The target is a winged helix-turn-helix domain-containing protein from Nocardioides: MALTNGTRKRTPQTEFKPYIVALLQEVGGEQHVDDLFAELEARMEPILLPGDYETMPPQNEVRWRYNARWARKALVDDGLLMPPRRPGFWELTSEGRAIIVD

The starting binder is an antibody Fv: VH: DVKLQESGGGLVQPGGSLKLSCAASGFKFSLEPFSWVRQTPEKRLEWVAYIDFEEGSTYYPDTVKGRFTISRDNAKNTLYLQMNSLKEDTAMYYCARNEMGEYGSIYMDVWGAGTTVTVSS VL: DIQMTQSPSSLSASLGGKVTITCKASQDLYGEWAWYQHKPGKGPRLLIHYGSILEPGIPSRFSGSGSGRDYSFSISNLEPEDIATYYCLQTYNSMTFGGGTKLEIK

Folding the sequences together gives this model.
């Protein structure tokens, strides 16, 4: 039996990836996570689902922020974001700066 | 070859301490989250610690919180589990690498072969 | 906390046969469960994630399905190497294993 997004309470991490890249491109290729999360939530609001706003016990992190951090990890694996090197900053690679996000 | 190997298990008295190690090879250790999972004598599997891939945030179930500490040394590609105040903790201990599927499921895709901890009465 | 109730606790079947193992969750998991194989002397091996997606290298005779709170795992055309204990795992919030099913082949 196949599961669909219509039954999900949470936005898939793959949906976060283009928003993260586009946001970072617009602000000059790097951004502190505090400012990034504020802007990311605003841009993604139309596709965030109720489960994205649940707090994950026991760590109290809001689920969509946790999923965004996993999407960042996937973007590092894809070569579009730099591995962590400055505390709290997310940074595009040269490839990430150059790609066209629809 | 992606590989994890635990060590440091042994016999310990109740109330004692033990530190487990998990050596990793074949992948970029510093970019990955990890868990410790134990198998009890009753053959139940229990997750007991998690360390995140970014700031190194850690999480524990109530059964071990305050007694167990997961940590990592990225320069040595080694994961640790410090276990204190040991009591009903006899088990085979496994380290595992966590992965997230495309739909957001978080699971463990690579496991070590385990190391045995025995808390003698 | 999410409870996972796995059944049966043990079973015995013939080579070439088919077995089905079930797990029941205390809430909907929305596809976020997995199945593991565990053999003595080795670490657990991931077989299926997201309820039904086979891991690379896992034979198609292994399958998973389910909806709501009731999940099934099946092995068809049983082979001697399938002797193992099998576990379901919920991954929706934290991680909780089922109690395990020991499979023996006559």
């Amino acid at each position: 039996m196949a599961l669909t997004n219509g039954t999900r309470k949470r936005t898939p991490q793959t949906e976060f990836k283009p928003y993260i890249v586009a946001l970072l491109q617009e602000v000059g290729g790097e951004q502190h996570v505090d400012d990034l999360f504020a802007e990311l939530e605003a841009r993604m609001e139309p596709i965030l689902l109720p489960g994205d706003y649940e707090t994950m016990p026991p760590q109290n992190e809001v689920r969509w922020r946790y999923n965004a951090r996993w999407a960042r990890k996937a973007l590092v694996d894809d070569g579009l974001l730099m591995p962590p090197r400055r505390p709290g900053f997310w940074e595009l690679t040269s490839e990430g700066r150059a790609i066209i996000v629809d | 070859d992606v590989k994890l190997q635990e060590s440091g298990g042994g016999l310990v008295q109740p109330g004692g301490s033990l530190k487990l190690s998990c050596a990793a090879s074949g992948f970029k250790f510093s970019l990955e989250p990890f868990s410790w999972v134990r198998q009890t004598p009753e053959k139940r599997l229990e997750w007991v610690a998690y360390i995140d891939f970014e700031e190194g945030s850690t999480y524990y179930p109530d059964t071990v919180k305050g007694r167990f500490t997961i940590s990592r040394d990225n320069a040595k590609n080694t994961l640790y589990l410090q276990m204190n105040s040991l009591k009903e903790d006899t088990a085979m201990y496994y380290c595992a690498r966590n992965e997230m599927g495309e739909y957001g499921s978080i699971y463990m895709d690579v496991w070590g072969a385990g190391t045995t901890v025995t808390v003698s009465s | 906390d999410i409870q996972m109730t796995q059944s049966p606790s043990s079973l015995s079947a013939s080579l070439g046969g088919k077995v089905t193992i079930t797990c029941k969750a205390s809430q909907d998991l929305y596809g976020e469960w997995a199945w593991y194989q565990h053999k003595p002397g080795k670490g657990p091996r991931l077989l299926i994630h997201y309820g039904s997606i086979l891991e690379p290298g896992i034979p198609s005779r292994f399958s998973g399905s389910g909806s709501g709170r009731d999940y099934s795992f099946s092995i068809s055309n049983l082979e001697p190497e399938d002797i193992a204990t099998y576990y379901c795992l919920q991954t929706y919030n934290s991680m909780t294993f089922g109690g395990g099913t020991k499979l023996e082949i006559k």

The site combines a helical face, including Tyr66, Arg69, Trp70 and Lys73, with stretches around Arg10 and Pro58. Binder residues are marked HC (heavy chain) or LC (light chain) and numbered sequentially along each; unmarked residues are the target's. All structures and binding effects here are computed, not measured.

## Round 1

What follows from changing HC tyrosine 59 to phenylalanine, HC glycine 104 to valine and LC tyrosine 92 to tryptophan? Predicted affinity is lower. HC Phe59 adds Pro58 to its Gln59 contact, HC Val104 meets Arg10, Pro12 and Asn67, and LC Trp92 reaches Lys9. However, contacts with Leu3 and Arg8 disappear elsewhere, and no single mutation can be blamed.

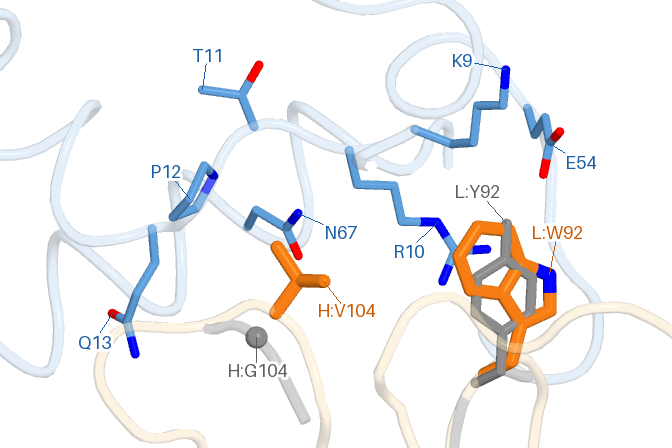
LC Tyr92 to tryptophan and HC Gly104 to valine near Lys9, Arg10 and Pro12, with old side chains gray, new ones orange and target residues blue. The close-ups each come from a single predicted structure, whose polar contacts are dashed; the discussion ignores those that don't recur across predictions.

## Round 2

Suppose we change HC glutamate 32 to tryptophan, HC phenylalanine 53 to methionine and HC glutamate 99 to tryptophan? Predicted affinity is far lower. All three lie against Trp70, but HC 32 gives up its salt bridge to Lys73, and HC 53 stops touching that lysine. Added hydrophobic surface may be poor compensation.

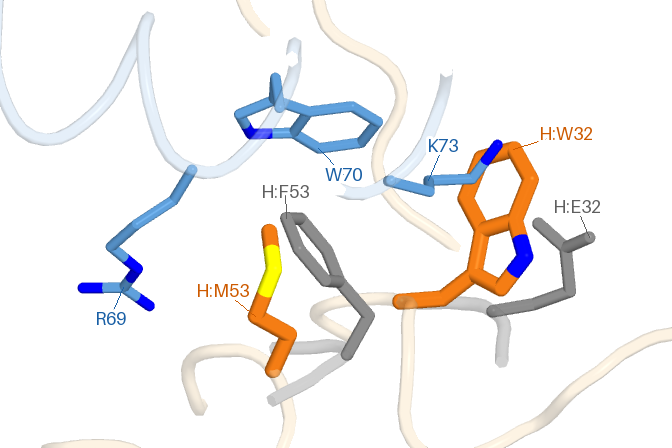
HC Phe53 to methionine and HC Glu32 to tryptophan beside Arg69, Trp70 and Lys73.

## Round 3

What about HC glutamate 99 to arginine, in CDR-H3? Predicted affinity is higher, making this the current lead. The glutamate only grazes Trp70 and Lys73, while the arginine puts positive charge near Lys73, which should repel it. The benefit may be indirect: HC Leu31 gains a backbone hydrogen bond to Lys73, and HC Met100 reaches Asn67.

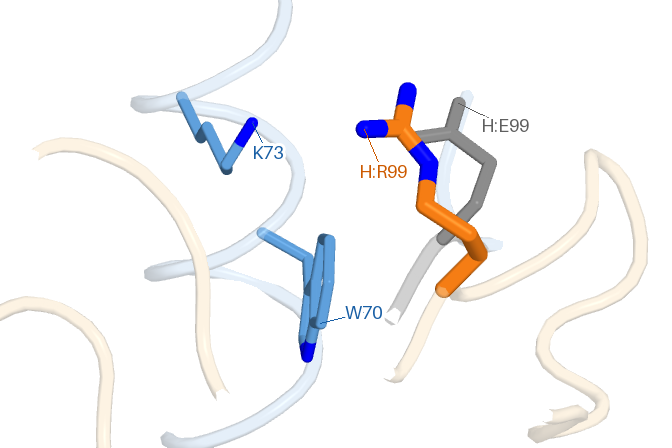
HC Glu99 to arginine near Trp70 and Lys73.

## Round 4

How does HC methionine 100 to leucine fare? It gives much lower predicted affinity. Methionine spans Gln13, Tyr66, Asn67 and Trp70; the shorter, branched leucine keeps only Trp70. The salt bridge from LC Glu32 to Arg63 also goes. Leucine seems to fit poorly in this version of the interface.

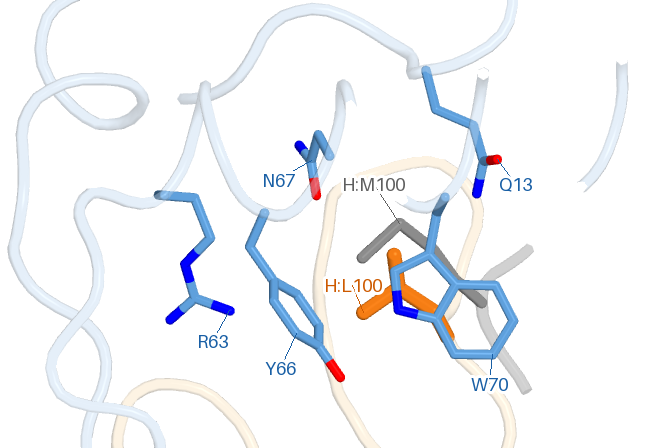
HC Met100 to leucine among Gln13, Tyr66, Asn67 and Trp70.

## Round 5

And HC isoleucine 106 to threonine? Predicted affinity is lower. Isoleucine rests against Tyr66, whereas the smaller, polar threonine finds no stable partner, and the binder shifts. Hydrophobic bulk here probably helps seat the loop.

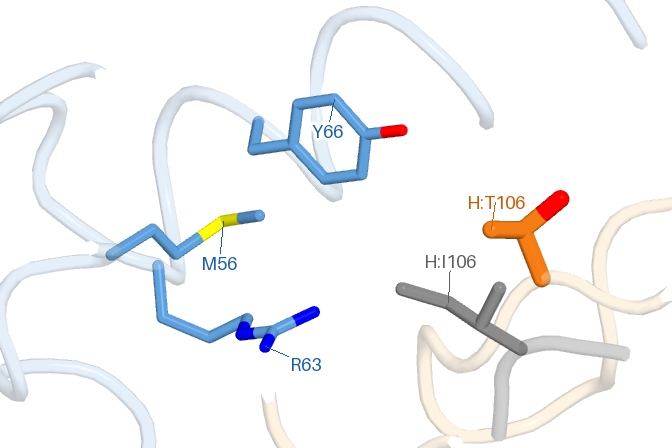
HC Ile106 to threonine near Met56, Arg63 and Tyr66.

## Round 6

What does HC serine 105 to lysine do? Predicted affinity ends up far lower. Neither residue holds a lasting target contact, but HC Met100 loses Gln13 and Asn67, and HC Leu31 its bond to Lys73. A large side chain may disturb CDR-H3.

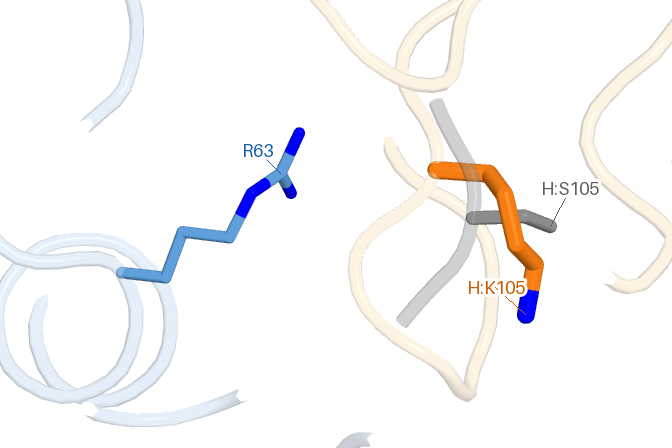
HC Ser105 to lysine near Arg63.

## Round 7

What if we combine HC glutamate 32 to tyrosine, HC serine 105 to tryptophan and LC serine 94 to tryptophan? Much lower predicted affinity results. Both tryptophans reach Met56, and HC Trp105 also meets Tyr66, but LC 94 loses its backbone bond to Pro57. The binder moves, and the salt bridges from HC 32 to Lys73 and HC Asp52 to Arg69 vanish. The causes cannot be separated.

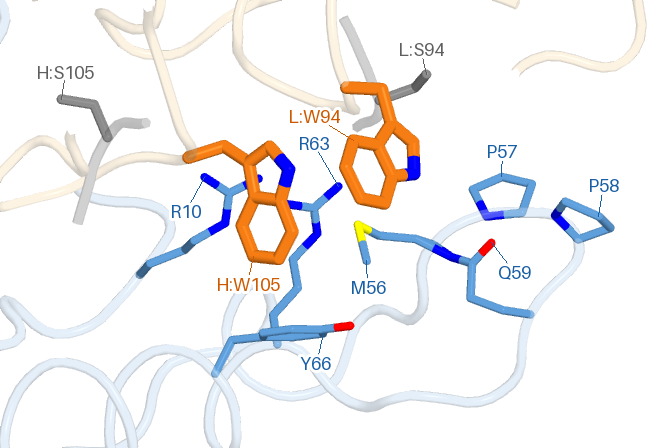
LC Ser94 and HC Ser105, each changed to tryptophan, near Met56, Pro57 and Tyr66.

## Round 8

Where do HC phenylalanine 53 to tyrosine, HC arginine 99 to alanine and HC tyrosine 103 to leucine take us? To far lower predicted affinity. In the current lead, HC Phe53 covers Arg69, Trp70 and Lys73, HC Arg99 sits near Lys73, and HC Tyr103 touches Arg8 and Pro12. The variant cannot be placed reliably, so its contacts offer no explanation.

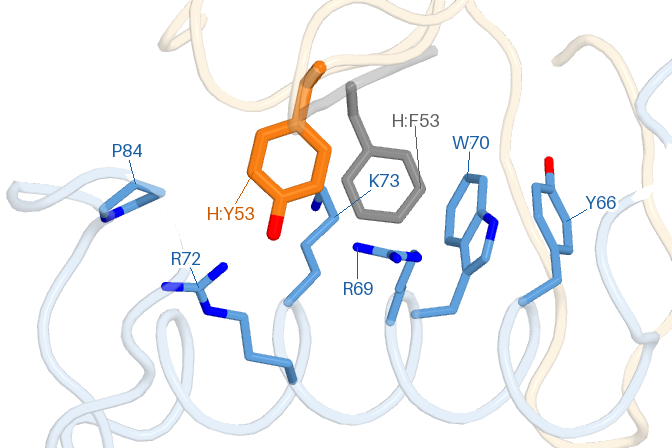
HC Phe53 to tyrosine near Arg69, Trp70 and Lys73.

## Round 9

What happens with HC glutamate 102 to phenylalanine? Predicted affinity is far lower. The backbone bond to Gln13 survives, but contact with Thr14 goes, as do the LC Glu32 salt bridges to Arg10 and Arg63. A polar side chain probably suits the threonine better than a ring.

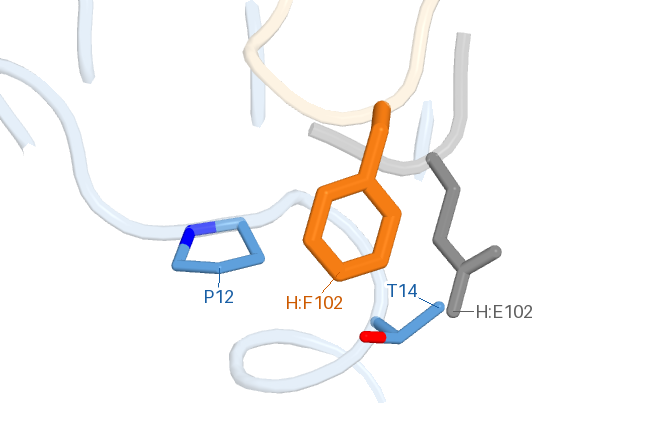
HC Glu102 to phenylalanine beside Pro12 and Thr14.

## Round 10

Now take HC leucine 31 to tryptophan, in CDR-H1: which way does it go? Predicted affinity is higher, and this becomes the current lead. Tryptophan retains leucine's backbone bond to Lys73 and adds packing against Lys73, Val76 and Pro84. Its broad ring likely covers nonpolar surface that leucine leaves unused.

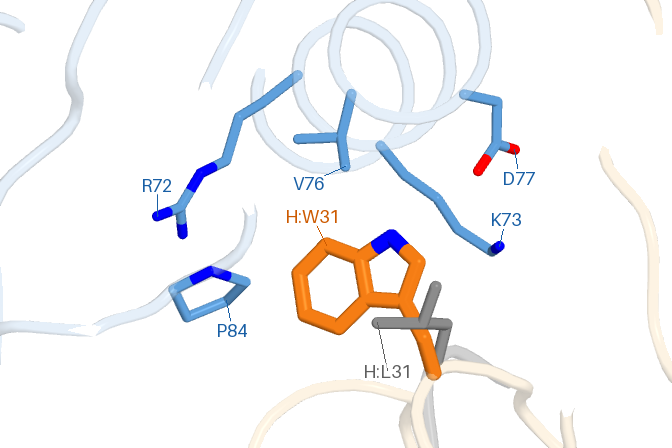
HC Leu31 to tryptophan beside Lys73, Val76 and Pro84.

## Round 11

How about HC methionine 100 to leucine together with LC glutamate 32 to aspartate and LC asparagine 93 to glutamine? The trio gives higher predicted affinity and joins the current lead. HC Leu100 gives up Gln13 but this time holds Tyr66, Asn67 and Trp70. LC Asp32 preserves the bridges to Arg10 and Arg63, while LC Gln93, like the asparagine, merely brushes Pro57. Compared with round 4, leucine's fit appears to depend on its surroundings, though no one mutation earns the credit.

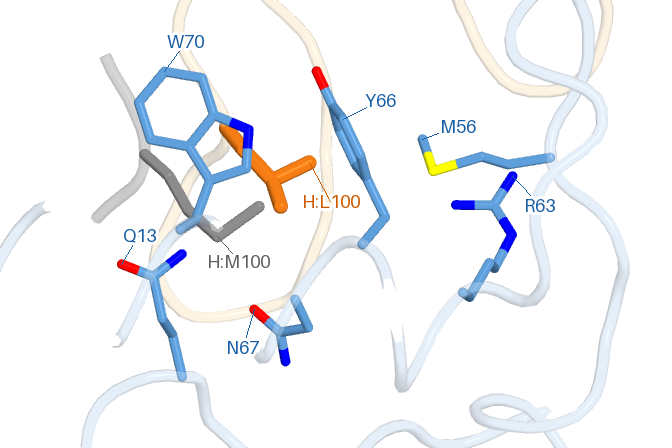
HC Met100 to leucine near Tyr66, Asn67 and Trp70.

## Round 12

What comes of LC tyrosine 30 to methionine? Predicted affinity is about the same, so tyrosine stays. Methionine keeps Arg8 but loses Lys9, suggesting that the ring is dispensable.

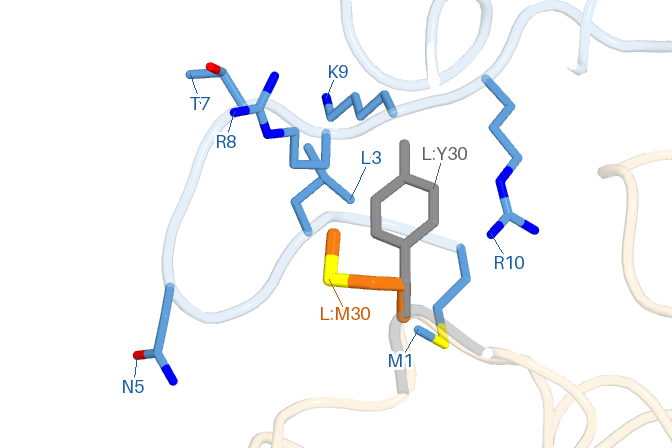
LC Tyr30 to methionine near Arg8 and Lys9.

## Round 13

And LC serine 94 to threonine? Predicted affinity hardly moves, and serine remains. Serine skims Pro57; threonine also skims Pro58, probably too lightly to matter.

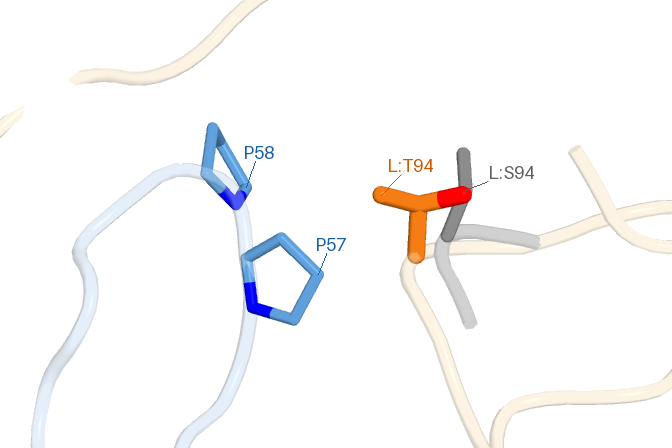
LC Ser94 to threonine beside Pro57 and Pro58.

## Round 14

Suppose we change LC methionine 95 to leucine? The current lead stands, with predicted affinity essentially unchanged. Methionine has no consistent target partner, and leucine only just reaches Pro58.

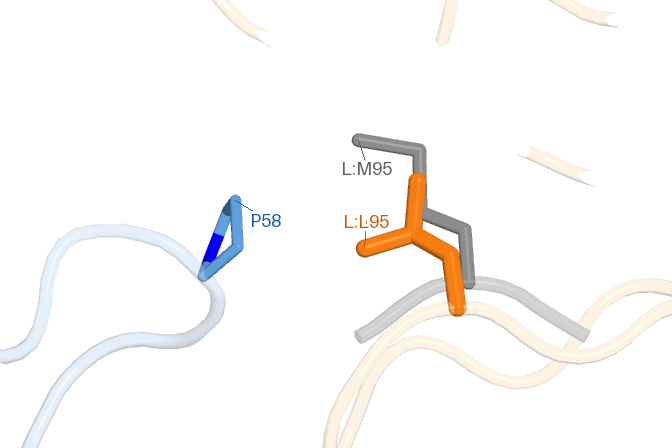
LC Met95 to leucine near Pro58.

## Round 15

What does HC phenylalanine 34 to isoleucine bring? Similar predicted affinity, so it is not kept. Neither side chain engages the target steadily, and a new salt bridge from HC Lys28 to Asp77 brings no evident benefit.

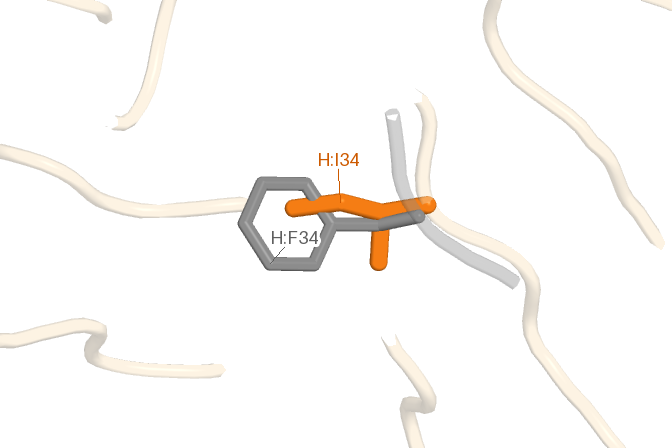
HC Phe34 to isoleucine, with no target residue close enough to draw.

## Round 16

How does HC glycine 104 to arginine turn out? Predicted affinity is far lower. Glycine hydrogen-bonds to Arg10 through its backbone. Arginine loses that bond and presses against Arg10 and Asn67, bringing like charges together. Given valine in round 1, crowding may matter as well as repulsion.

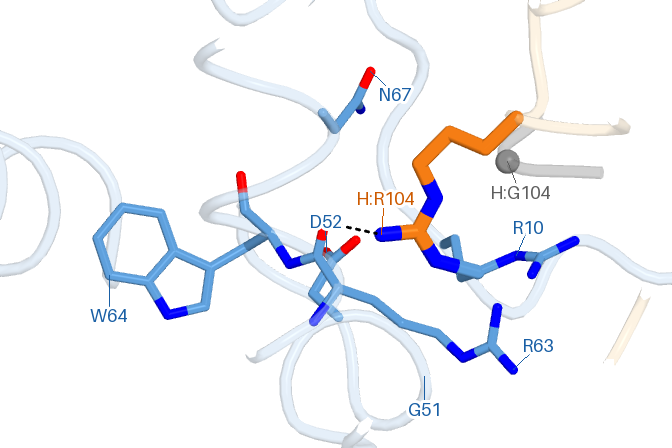
HC Gly104 to arginine near Arg10, Arg63 and Asn67.

## Round 17

What about HC leucine 100 to proline? This leaves predicted affinity lower. Proline keeps Tyr66 and Trp70 but loses Asn67, and HC Tyr50 loses its hydrogen bond to Tyr66. The short, rigid ring probably fills this space less well.

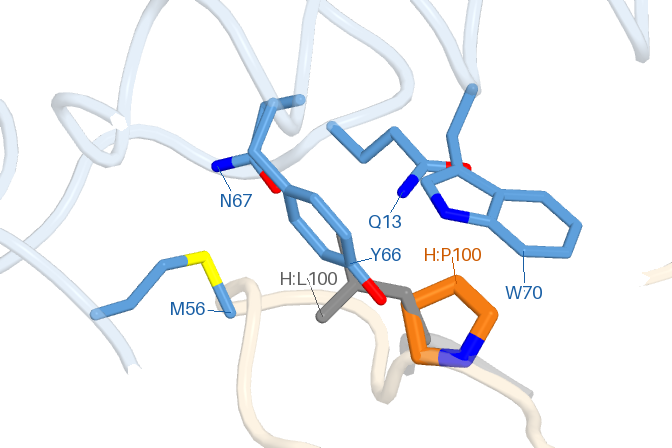
HC Leu100 to proline near Tyr66, Asn67 and Trp70.

## What the target favors

The best design comes from round 11, with far higher predicted affinity than the start and a confidently modelled interface. It carries HC Trp31, HC Arg99, HC Leu100, LC Asp32 and LC Gln93.

Its sequence is: VH: DVKLQESGGGLVQPGGSLKLSCAASGFKFSWEPFSWVRQTPEKRLEWVAYIDFEEGSTYYPDTVKGRFTISRDNAKNTLYLQMNSLKEDTAMYYCARNRLGEYGSIYMDVWGAGTTVTVSS VL: DIQMTQSPSSLSASLGGKVTITCKASQDLYGDWAWYQHKPGKGPRLLIHYGSILEPGIPSRFSGSGSGRDYSFSISNLEPEDIATYYCLQTYQSMTFGGGTKLEIK

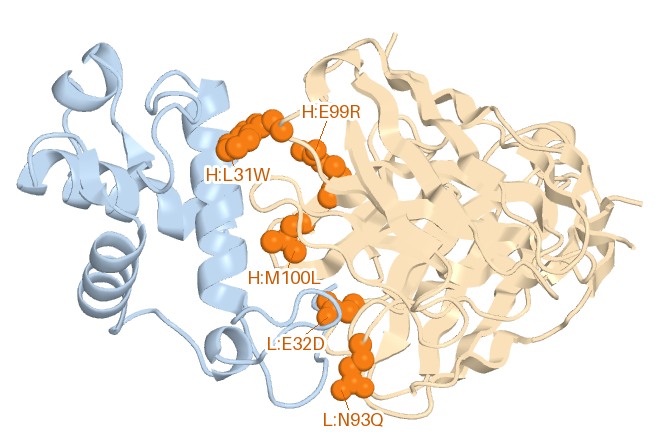
The final complex, with the target pale blue, the binder pale orange and side chains that differ from the start as orange spheres.

The predictions favor hydrophobic cover over the helix: tryptophan at HC 31 against Lys73 and Pro84, phenylalanine at HC 53, and methionine or, depending on context, leucine at HC 100 across Tyr66, Asn67 and Trp70. They also prefer isoleucine to threonine at HC 106.

Around that core, acidic residues meet the target's positive charges: HC Glu32 with Lys73, HC Asp52 and HC Glu54 with Arg69, and LC Asp32 with Arg10 and Arg63. HC Glu102 bonds to Thr14. Charge alone is an incomplete guide, since HC 99 does better with arginine than glutamate despite the nearby Lys73.

The predictions argue against enlarging HC Gly104 or HC Ser105, trading engaged glutamates for aromatic rings, or placing proline at HC 100. The substitutions tried alone at LC 30, LC 94, LC 95 and HC 34 make little predicted difference.